The target is a DUF4326 domain-containing protein from an unclassified member of the Caudoviricetes.

Target sequence: MRIGKVSDAPLAGFVDVRIDRKTIFGNKFPISLTGSRKESCDRYEAWAFSRMRKPKSKYRRRILALRQQYLAGAKLRLLCHCYPKRCHGQTIRKLIMGAS

Starting binder sequence: QLSEEELARAIRELARDLGEIVRQARSNGESPEEVIDNVKDVIYASSRMRRIKDSLRASGMSIEEFVDAVLDAVRRNL

Structure prediction before any mutation:
């Protein structure tokens, strides 16, 4: 599974998944609100894990749908605006891959 | 402490940023309850909130009163 920019050209064999603010996966804790990239990513991760514990969460359903695609052999590329800088895509990758 | 003008500007900037989050959440089909939960999480995580906290207390407004006012404004726009 890879992370890339929304502006990147299609990559053969990969299914592109937008994770920017136009999607439910968007970072709700931008640097402008939190004051740093570290805080932004840490807050997003805490929030995302909390949403995964809520059975009726739309975020959870969307992550689990991506996980099913991944387990079925799909090659996913997560697209954001901040790559290659650290971003919330690292959290989404963890959730899709089922990090322990 | 922030001046009255700095506090008002910080509050307006926070409300603008929250409005963007609210609009995106609604366009993505999140329920009103989920939108309110997201707004709460953002308010309490915001470094702006940490900075205006002391100024609110100095002006006699509790943090709870401020958060309730923000949430009421969000509800009116849902």
């Amino acid at each position: 599974m890879r992370i890339g920019k929304v502006s990147d050209a299609p990559l053969a064999g990969f299914v592109d998944v937008r994770i920017d603010r136009k999607t439910i996966f968007g970072n709700k804790f931008p640097i402008s609100l939190t004051g740093s990239r570290k805080e932004s990513c840490d807050r997003y991760e805490a929030w995302a894990f909390s949403r995964m514990r809520k059975p009726k969460s739309k975020y959870r359903r969307r992550i689990l749908a991506l996980r099913q695609q991944y387990l079925a052999g799909a090659k996913l590329r997560l697209l954001c605006h901040c790559y290659p800088k650290r971003c919330h895509g690292q959290t989404i990758r963890k959730l899709i891959m089922g990090a322990s | 402490q922030l001046s009255e003008e700095e506090l008002a500007r910080a509050i307006r900037e926070l409300a603008r940023d929250l409005g963007e989050i609210v609009r995106q959440a609604r366009s993505n089909g999140e329920s009103p309850e989920e939108v309110i939960d997201n707004v709460k999480d953002v308010i309490y995580a915001s470094s702006r909130m940490r900075r205006i906290k002391d100024s609110l207390r100095a002006s006699g407004m509790s943090i709870e009163e401020f958060v309730d006012a923000v949430l009421d404004a969000v509800r009116r726009n849902l």

Every structure and every binding outcome described here was computed; none was measured in a laboratory.

## Variant 1: Glu30Leu

The first template was the starting binder itself. Glu30 sits in the loop between its first two helices, and the edit replaced this acidic side chain with a greasy one of similar length. The template's modelled complex was too uncertain to say what Glu30 touched.

The variant ranked lower than the template, so Glu30 stayed. Its own complex was equally unsettled, and no contact can be offered as the reason.

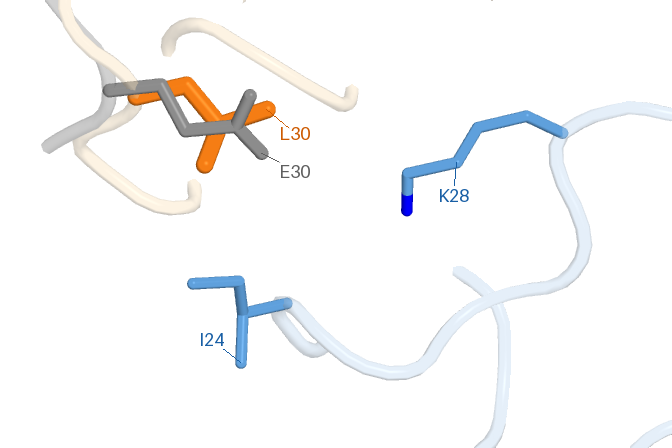
Close-up of Glu30Leu with the old side chain in gray, the new one in orange and target residues Ile24 and Lys28 in blue. Only one of the repeated predictions is pictured each time, with dashes for its possible hydrogen bonds; some don't hold up in repeat predictions, and the text doesn't count them.

## Variant 2: Gln24Arg

Gln24 lies towards the end of the binder's helix 1. The edit exchanged a neutral polar side chain for a longer, positively charged one. The template was still the starting binder, so the old residue's contacts remained unknown.

By the score the variant was inferior, and Gln24 was kept. With no reliable placement for Arg24, the cause stays open, though an added positive charge may be unwelcome beside a target rich in lysine and arginine.

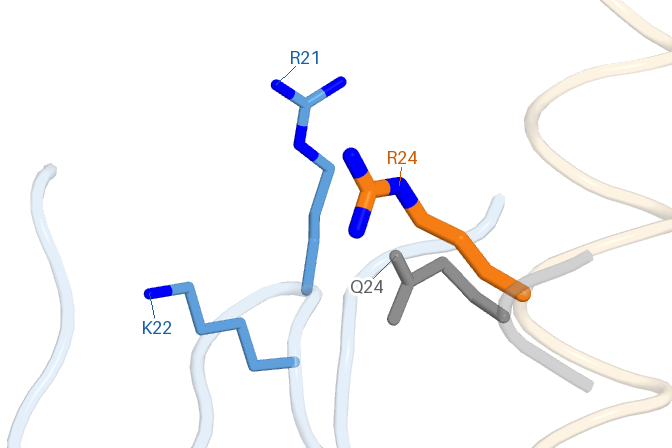
Close-up of Gln24Arg, with target residues Arg21 and Lys22 drawn.

## Variant 3: Glu34Arg

Glu34 is near the start of helix 2 in the binder. Here the edit reversed the charge, from acidic to basic, again on the starting binder and again without a dependable view of what the old side chain met.

Predicted binding was weaker than the template's, and the edit was dropped. The model did not place Arg34 reliably either. Charge is a possible reason, since an acid suits a basic target better than an arginine does, but no modelled contact confirms it.

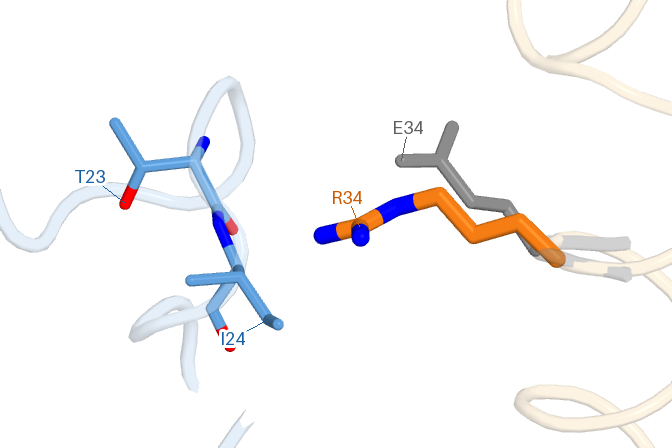
Close-up of Glu34Arg, with the old binder laid onto the new pose and target residues Thr23 and Ile24 drawn.

## Variant 4: Ala45Met

Ala45 sits near the end of helix 2. The edit swapped its very small side chain for a long, flexible, greasy one. The template was unchanged, and so was the uncertainty about its contacts.

The variant scored below the template, which kept Ala45. Methionine's extra bulk may have been hard to accommodate, but the unsettled model cannot show whether that was so.

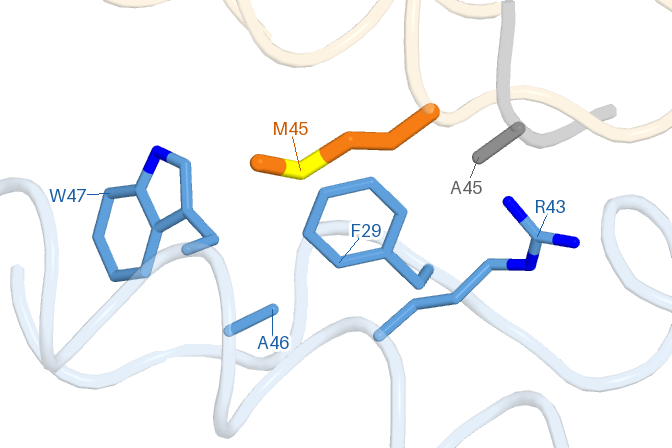
Close-up of Ala45Met, with target residues Phe29, Arg43, Ala46 and Trp47 drawn.

## Variant 5: Glu4Pro

Glu4 belongs to the beginning of helix 1. The edit put a rigid proline in place of a charged, flexible residue. As before, the starting binder gave no trustworthy contacts for the old side chain.

This variant ranked far higher than the template and became the new one, carrying Pro4 forward. Pro4 had no lasting contact with the target, so the gain did not come from a direct touch. Proline is often tolerated in the first turn of a helix, and the edit may have acted through the binder's own shape.

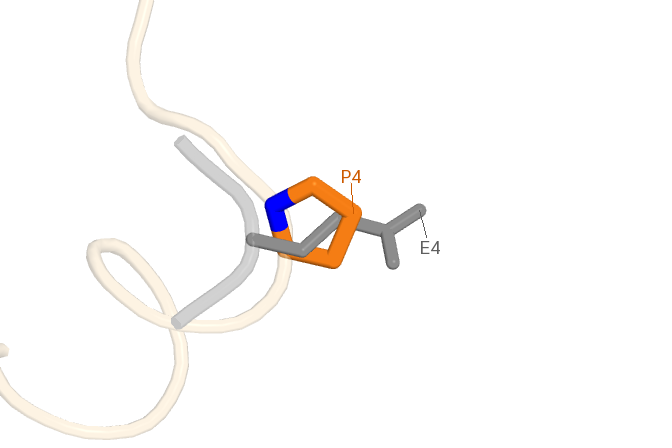
Close-up of Glu4Pro, where no target residue is close enough to be drawn.

## Variant 6: Glu30Leu

The edit from the first variant was repeated on the template with Pro4. In this better-defined complex, Glu30 of the binder rested against the target's Ile24.

Predicted binding was much weaker, and Glu30 was retained. The modelled complex became uncertain again, so Leu30 could not be assigned any contact. Greasy leucine might have been expected to suit isoleucine; the contacts do not explain why it failed here.

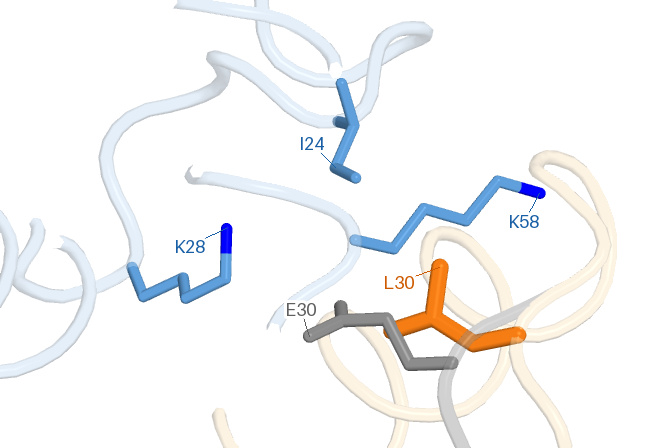
Close-up of Glu30Leu, with target residues Ile24, Lys28 and Lys58 drawn.

## Variant 7: Asn28Met and Tyr44Glu

Two edits came together. Asn28, at the end of helix 1, lay against the target's Thr23 and Ile24, and its backbone hydrogen-bonded to Lys58. Tyr44, in helix 2, had only a glancing contact with the target's Arg43.

The pair scored far below the template, and neither edit was carried forward. Met28 kept the contacts of Asn28, backbone hydrogen bond included, and Glu44 met Arg43 as lightly as the tyrosine had. Elsewhere, the binder's Glu30 lost its contact with Ile24. That seems a small change for so large a drop, and the two edits cannot be separated.

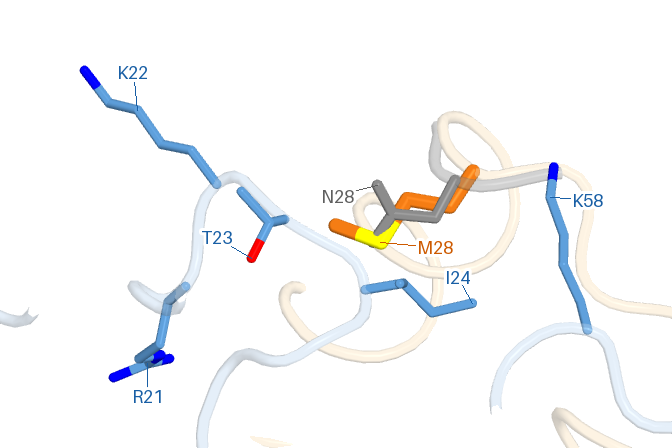
Close-up of Asn28Met, with target residues Arg21, Lys22, Thr23, Ile24 and Lys58 drawn.

## Variant 8: Gln24Asn

Position 24 was edited again, this time to a shorter side chain with the same amide group. In the template, still the starting binder plus Pro4, Gln24 lay against the target's Arg21.

The variant was superior by the score, and Asn24 joined the template. Its side chain now hydrogen-bonded to the backbone of Arg21. Nearby, the binder's Glu20 formed a salt bridge with Arg21, and the side chain of Asn28 hydrogen-bonded to the backbone of Lys22. The shorter amide probably allowed a closer polar fit.

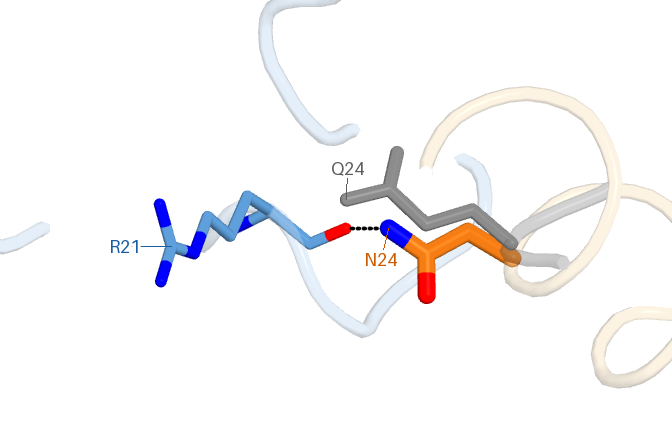
Close-up of Gln24Asn, with target residue Arg21 drawn.

## Variant 9: Val42Ile

Val42, in helix 2, nestled against the target's Phe29 and Leu33. The edit kept the greasy character and added a little bulk.

The variant ranked far lower, and Val42 stayed. The model no longer held a dependable complex, so Ile42 had no contacts to compare. Since polarity hardly changed, the likeliest culprit is size.

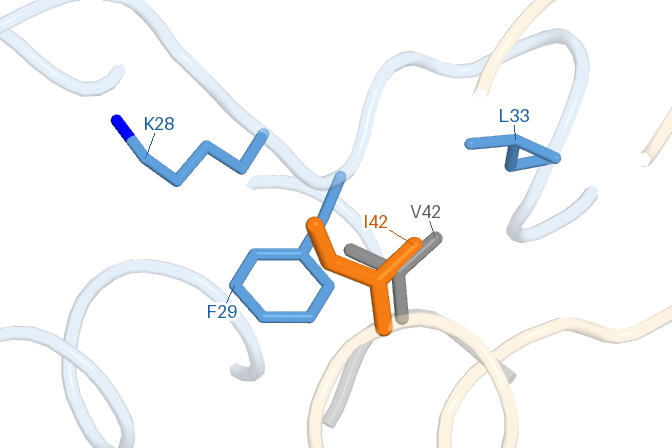
Close-up of Val42Ile, with target residues Lys28, Phe29 and Leu33 drawn.

## Variant 10: Asp37Pro

Asp37 lies in helix 2 and formed a salt bridge with the target's Lys54. The edit removed its charge and introduced proline within the helix.

Predicted binding was much weaker than the template's, which kept Asp37. Pro37 made no lasting contact, and the whole binder shifted. Leu18 moved against Leu33, Glu20 against Arg21 and Val35 against Lys28. In exchange, Asp17 lost Leu33, Glu34 lost a hydrogen bond to the backbone of Lys58, and Asn38 lost Lys28. Proline cannot replace the acid's charge, which probably contributed to the drop.

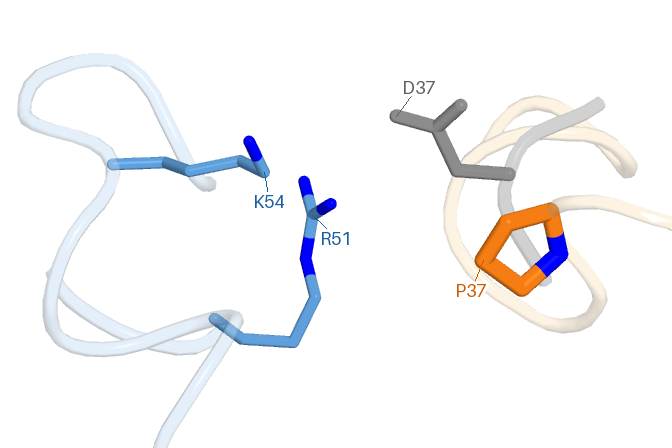
Close-up of Asp37Pro, with target residues Arg51 and Lys54 drawn.

## Variant 11: Asn38Asp and Lys40Arg

Both edits fell in helix 2. Asn38 lay against the target's Lys28 and Trp47 and hydrogen-bonded to Trp47 and Arg51. Lys40 had no lasting contact with the target.

The pair scored above the template, and both edits were carried forward. Asp38 kept its place against Lys28 and Trp47, kept the hydrogen bond to Trp47, and formed salt bridges with Lys28 and Arg51. Glu30 also gained a salt bridge with Lys28 while giving up Ile24. Arg40 still touched nothing, so the new negative charge at position 38 is the likelier source of the gain, although the edits were not tested apart.

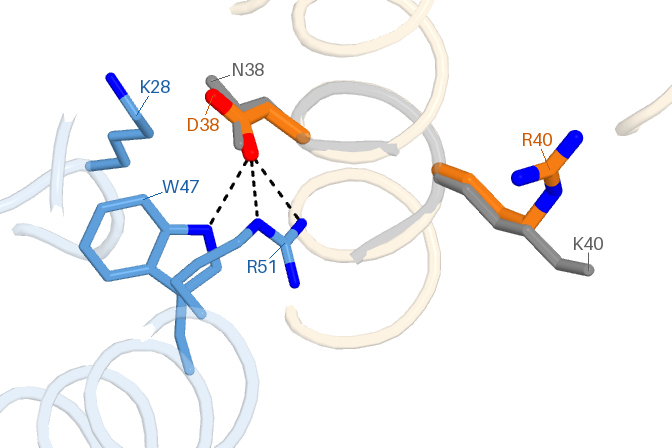
Close-up of Asn38Asp and Lys40Arg, with target residues Lys28, Trp47 and Arg51 drawn.

## Variant 12: Ser27Ala

Ser27, near the end of helix 1, had no lasting contact with the target. The edit removed its hydroxyl group.

The variant ranked about level with the template, which kept Ser27. Ala27 made no lasting contact either, in keeping with a position that matters little to the interface.

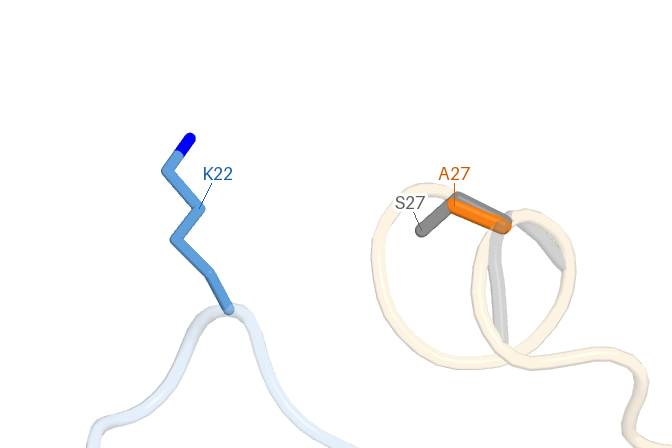
Close-up of Ser27Ala, with target residue Lys22 drawn.

## Variant 13: Asp17Arg and Glu30Leu

Asp17, in helix 1, lay against the target's Leu33, while Glu30 formed a salt bridge with Lys28. The edits reversed the charge at the first position and removed it at the second.

By the score this pair was far inferior, and neither edit was adopted. The complex could no longer be modelled dependably. Losing acidic groups beside a basic target may have hurt, but the result does not show which edit did more harm.

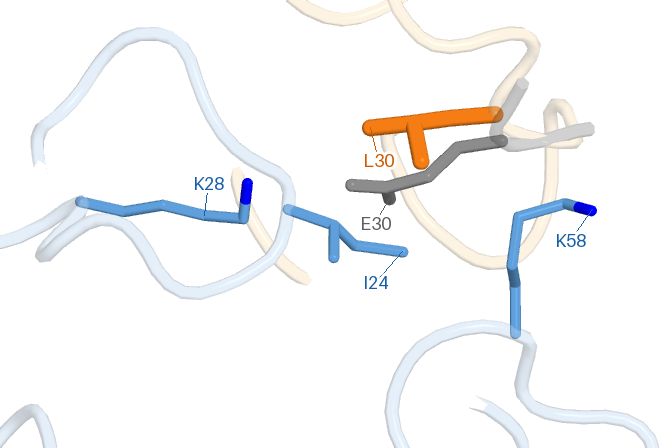
Close-up of Glu30Leu, with the variant laid onto the earlier design's pose and target residues Ile24, Lys28 and Lys58 drawn.

## Variant 14: Asp41Tyr and Val42Tyr

These edits placed large aromatic side chains next to each other in helix 2. Asp41 had rested against the target's Phe29 and Trp47 and formed a salt bridge with Arg51; Val42 had rested against Phe29 and Leu33.

Predicted binding fell far below the template's, and both old residues stayed. Neither tyrosine could be placed with any certainty. Excess bulk and the loss of Asp41's charge are both plausible reasons, and the pair does not separate them.

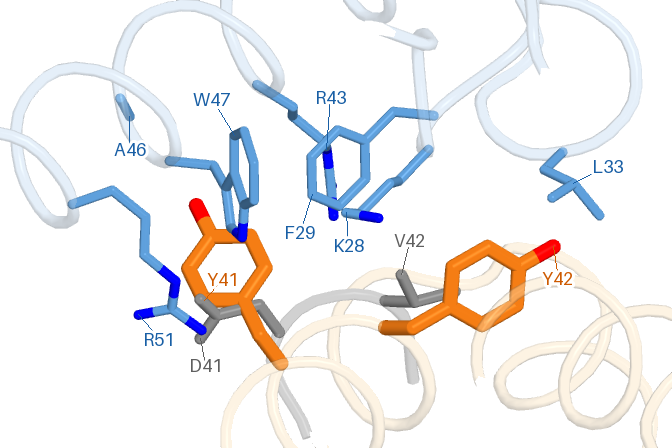
Close-up of Asp41Tyr and Val42Tyr, with target residues Lys28, Phe29, Leu33, Arg43, Ala46, Trp47 and Arg51 drawn.

## Variant 15: Ile21Val

Ile21, in helix 1, lay against the target's Lys28. The edit trimmed the side chain slightly and kept it greasy.

The score hardly moved, and the template kept Ile21. Val21 met Lys28 more lightly, as a smaller side chain might, apparently at little cost.

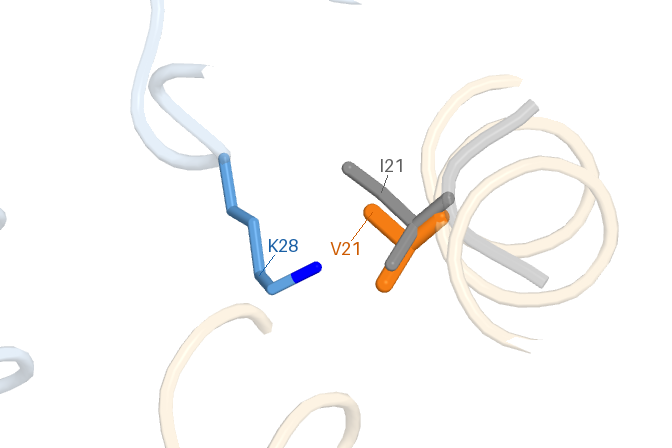
Close-up of Ile21Val, with target residue Lys28 drawn.

## Variant 16: Ala10His and Glu30Leu

Ala10, in helix 1, had no lasting contact with the target. Glu30 still formed its salt bridge with Lys28. The edits added a polar ring at position 10 and brought leucine back to position 30.

The pair ranked higher than the template, and both edits were adopted. Leu30 now lay against Ile24, a reasonable match of greasy side chains. Asn28 gained a side-chain hydrogen bond to the backbone of Ile24 and a backbone hydrogen bond to Lys58, while Asp38 lost its salt bridge with Lys28. His10 touched nothing, and the gain cannot be assigned to either edit alone.

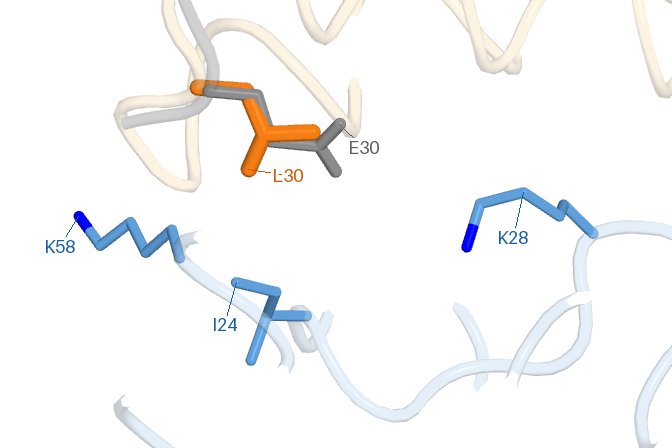
Close-up of Glu30Leu, with target residues Ile24, Lys28 and Lys58 drawn.

## The best design

The last variant was the best overall, and its predicted binding was far stronger than the starting binder's. It carries Glu4Pro, Ala10His, Gln24Asn, Glu30Leu, Asn38Asp and Lys40Arg.

Final binder sequence: QLSPEELARHIRELARDLGEIVRNARSNGLSPEEVIDDVRDVIYASSRMRRIKDSLRASGMSIEEFVDAVLDAVRRNL

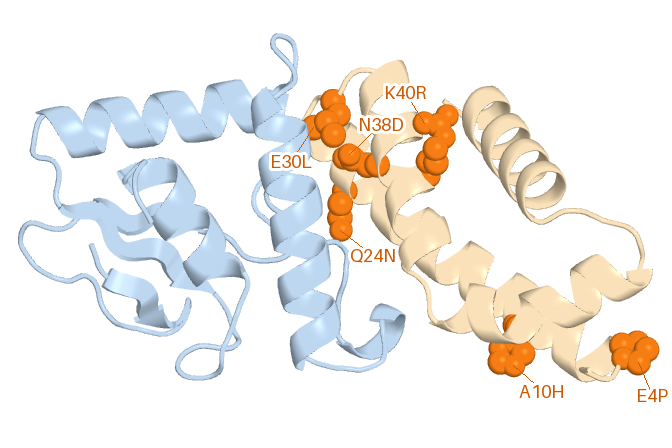
The whole final complex, with the target in pale blue, the binder in pale orange and the side chains that differ from the start as orange spheres.

## What this target wants from a binder

The predictions favor acidic side chains on helix 2 facing the target's basic residues. In the final model, Asp37 pairs with Lys54, while Asp38 and Asp41 pair with Arg51. Proline at 37 cost a great deal. Aspartate at 38 came with a gain, though alongside Arg40.

Between these charges, the target's Phe29 and Leu33 want a compact, greasy residue. Valine at 42 served best: isoleucine alone was far worse, and tyrosine failed together with Tyr41. Small Ala45 was also preferred to methionine, though that test lacked a dependable model.

On helix 1, position 24 favors a short amide that reaches the backbone of Arg21; glutamine was inferior to asparagine, and arginine inferior to glutamine. Glu20 adds a salt bridge with Arg21. Asn28 is worth keeping for its polar contacts, although methionine there was tested only alongside Glu44.

Position 30 depends on context. Leucine lost by itself on two templates and again beside Arg17, yet was part of a gain with His10. Positions 21 and 27 tolerated small trims, and Pro4 helped greatly without touching the target.

What to avoid, on these predictions, is added bulk at 42, proline in the middle of helix 2, and new positive charge facing this basic surface, as the losses with Arg24, Arg34 and, less clearly, Arg17 suggest.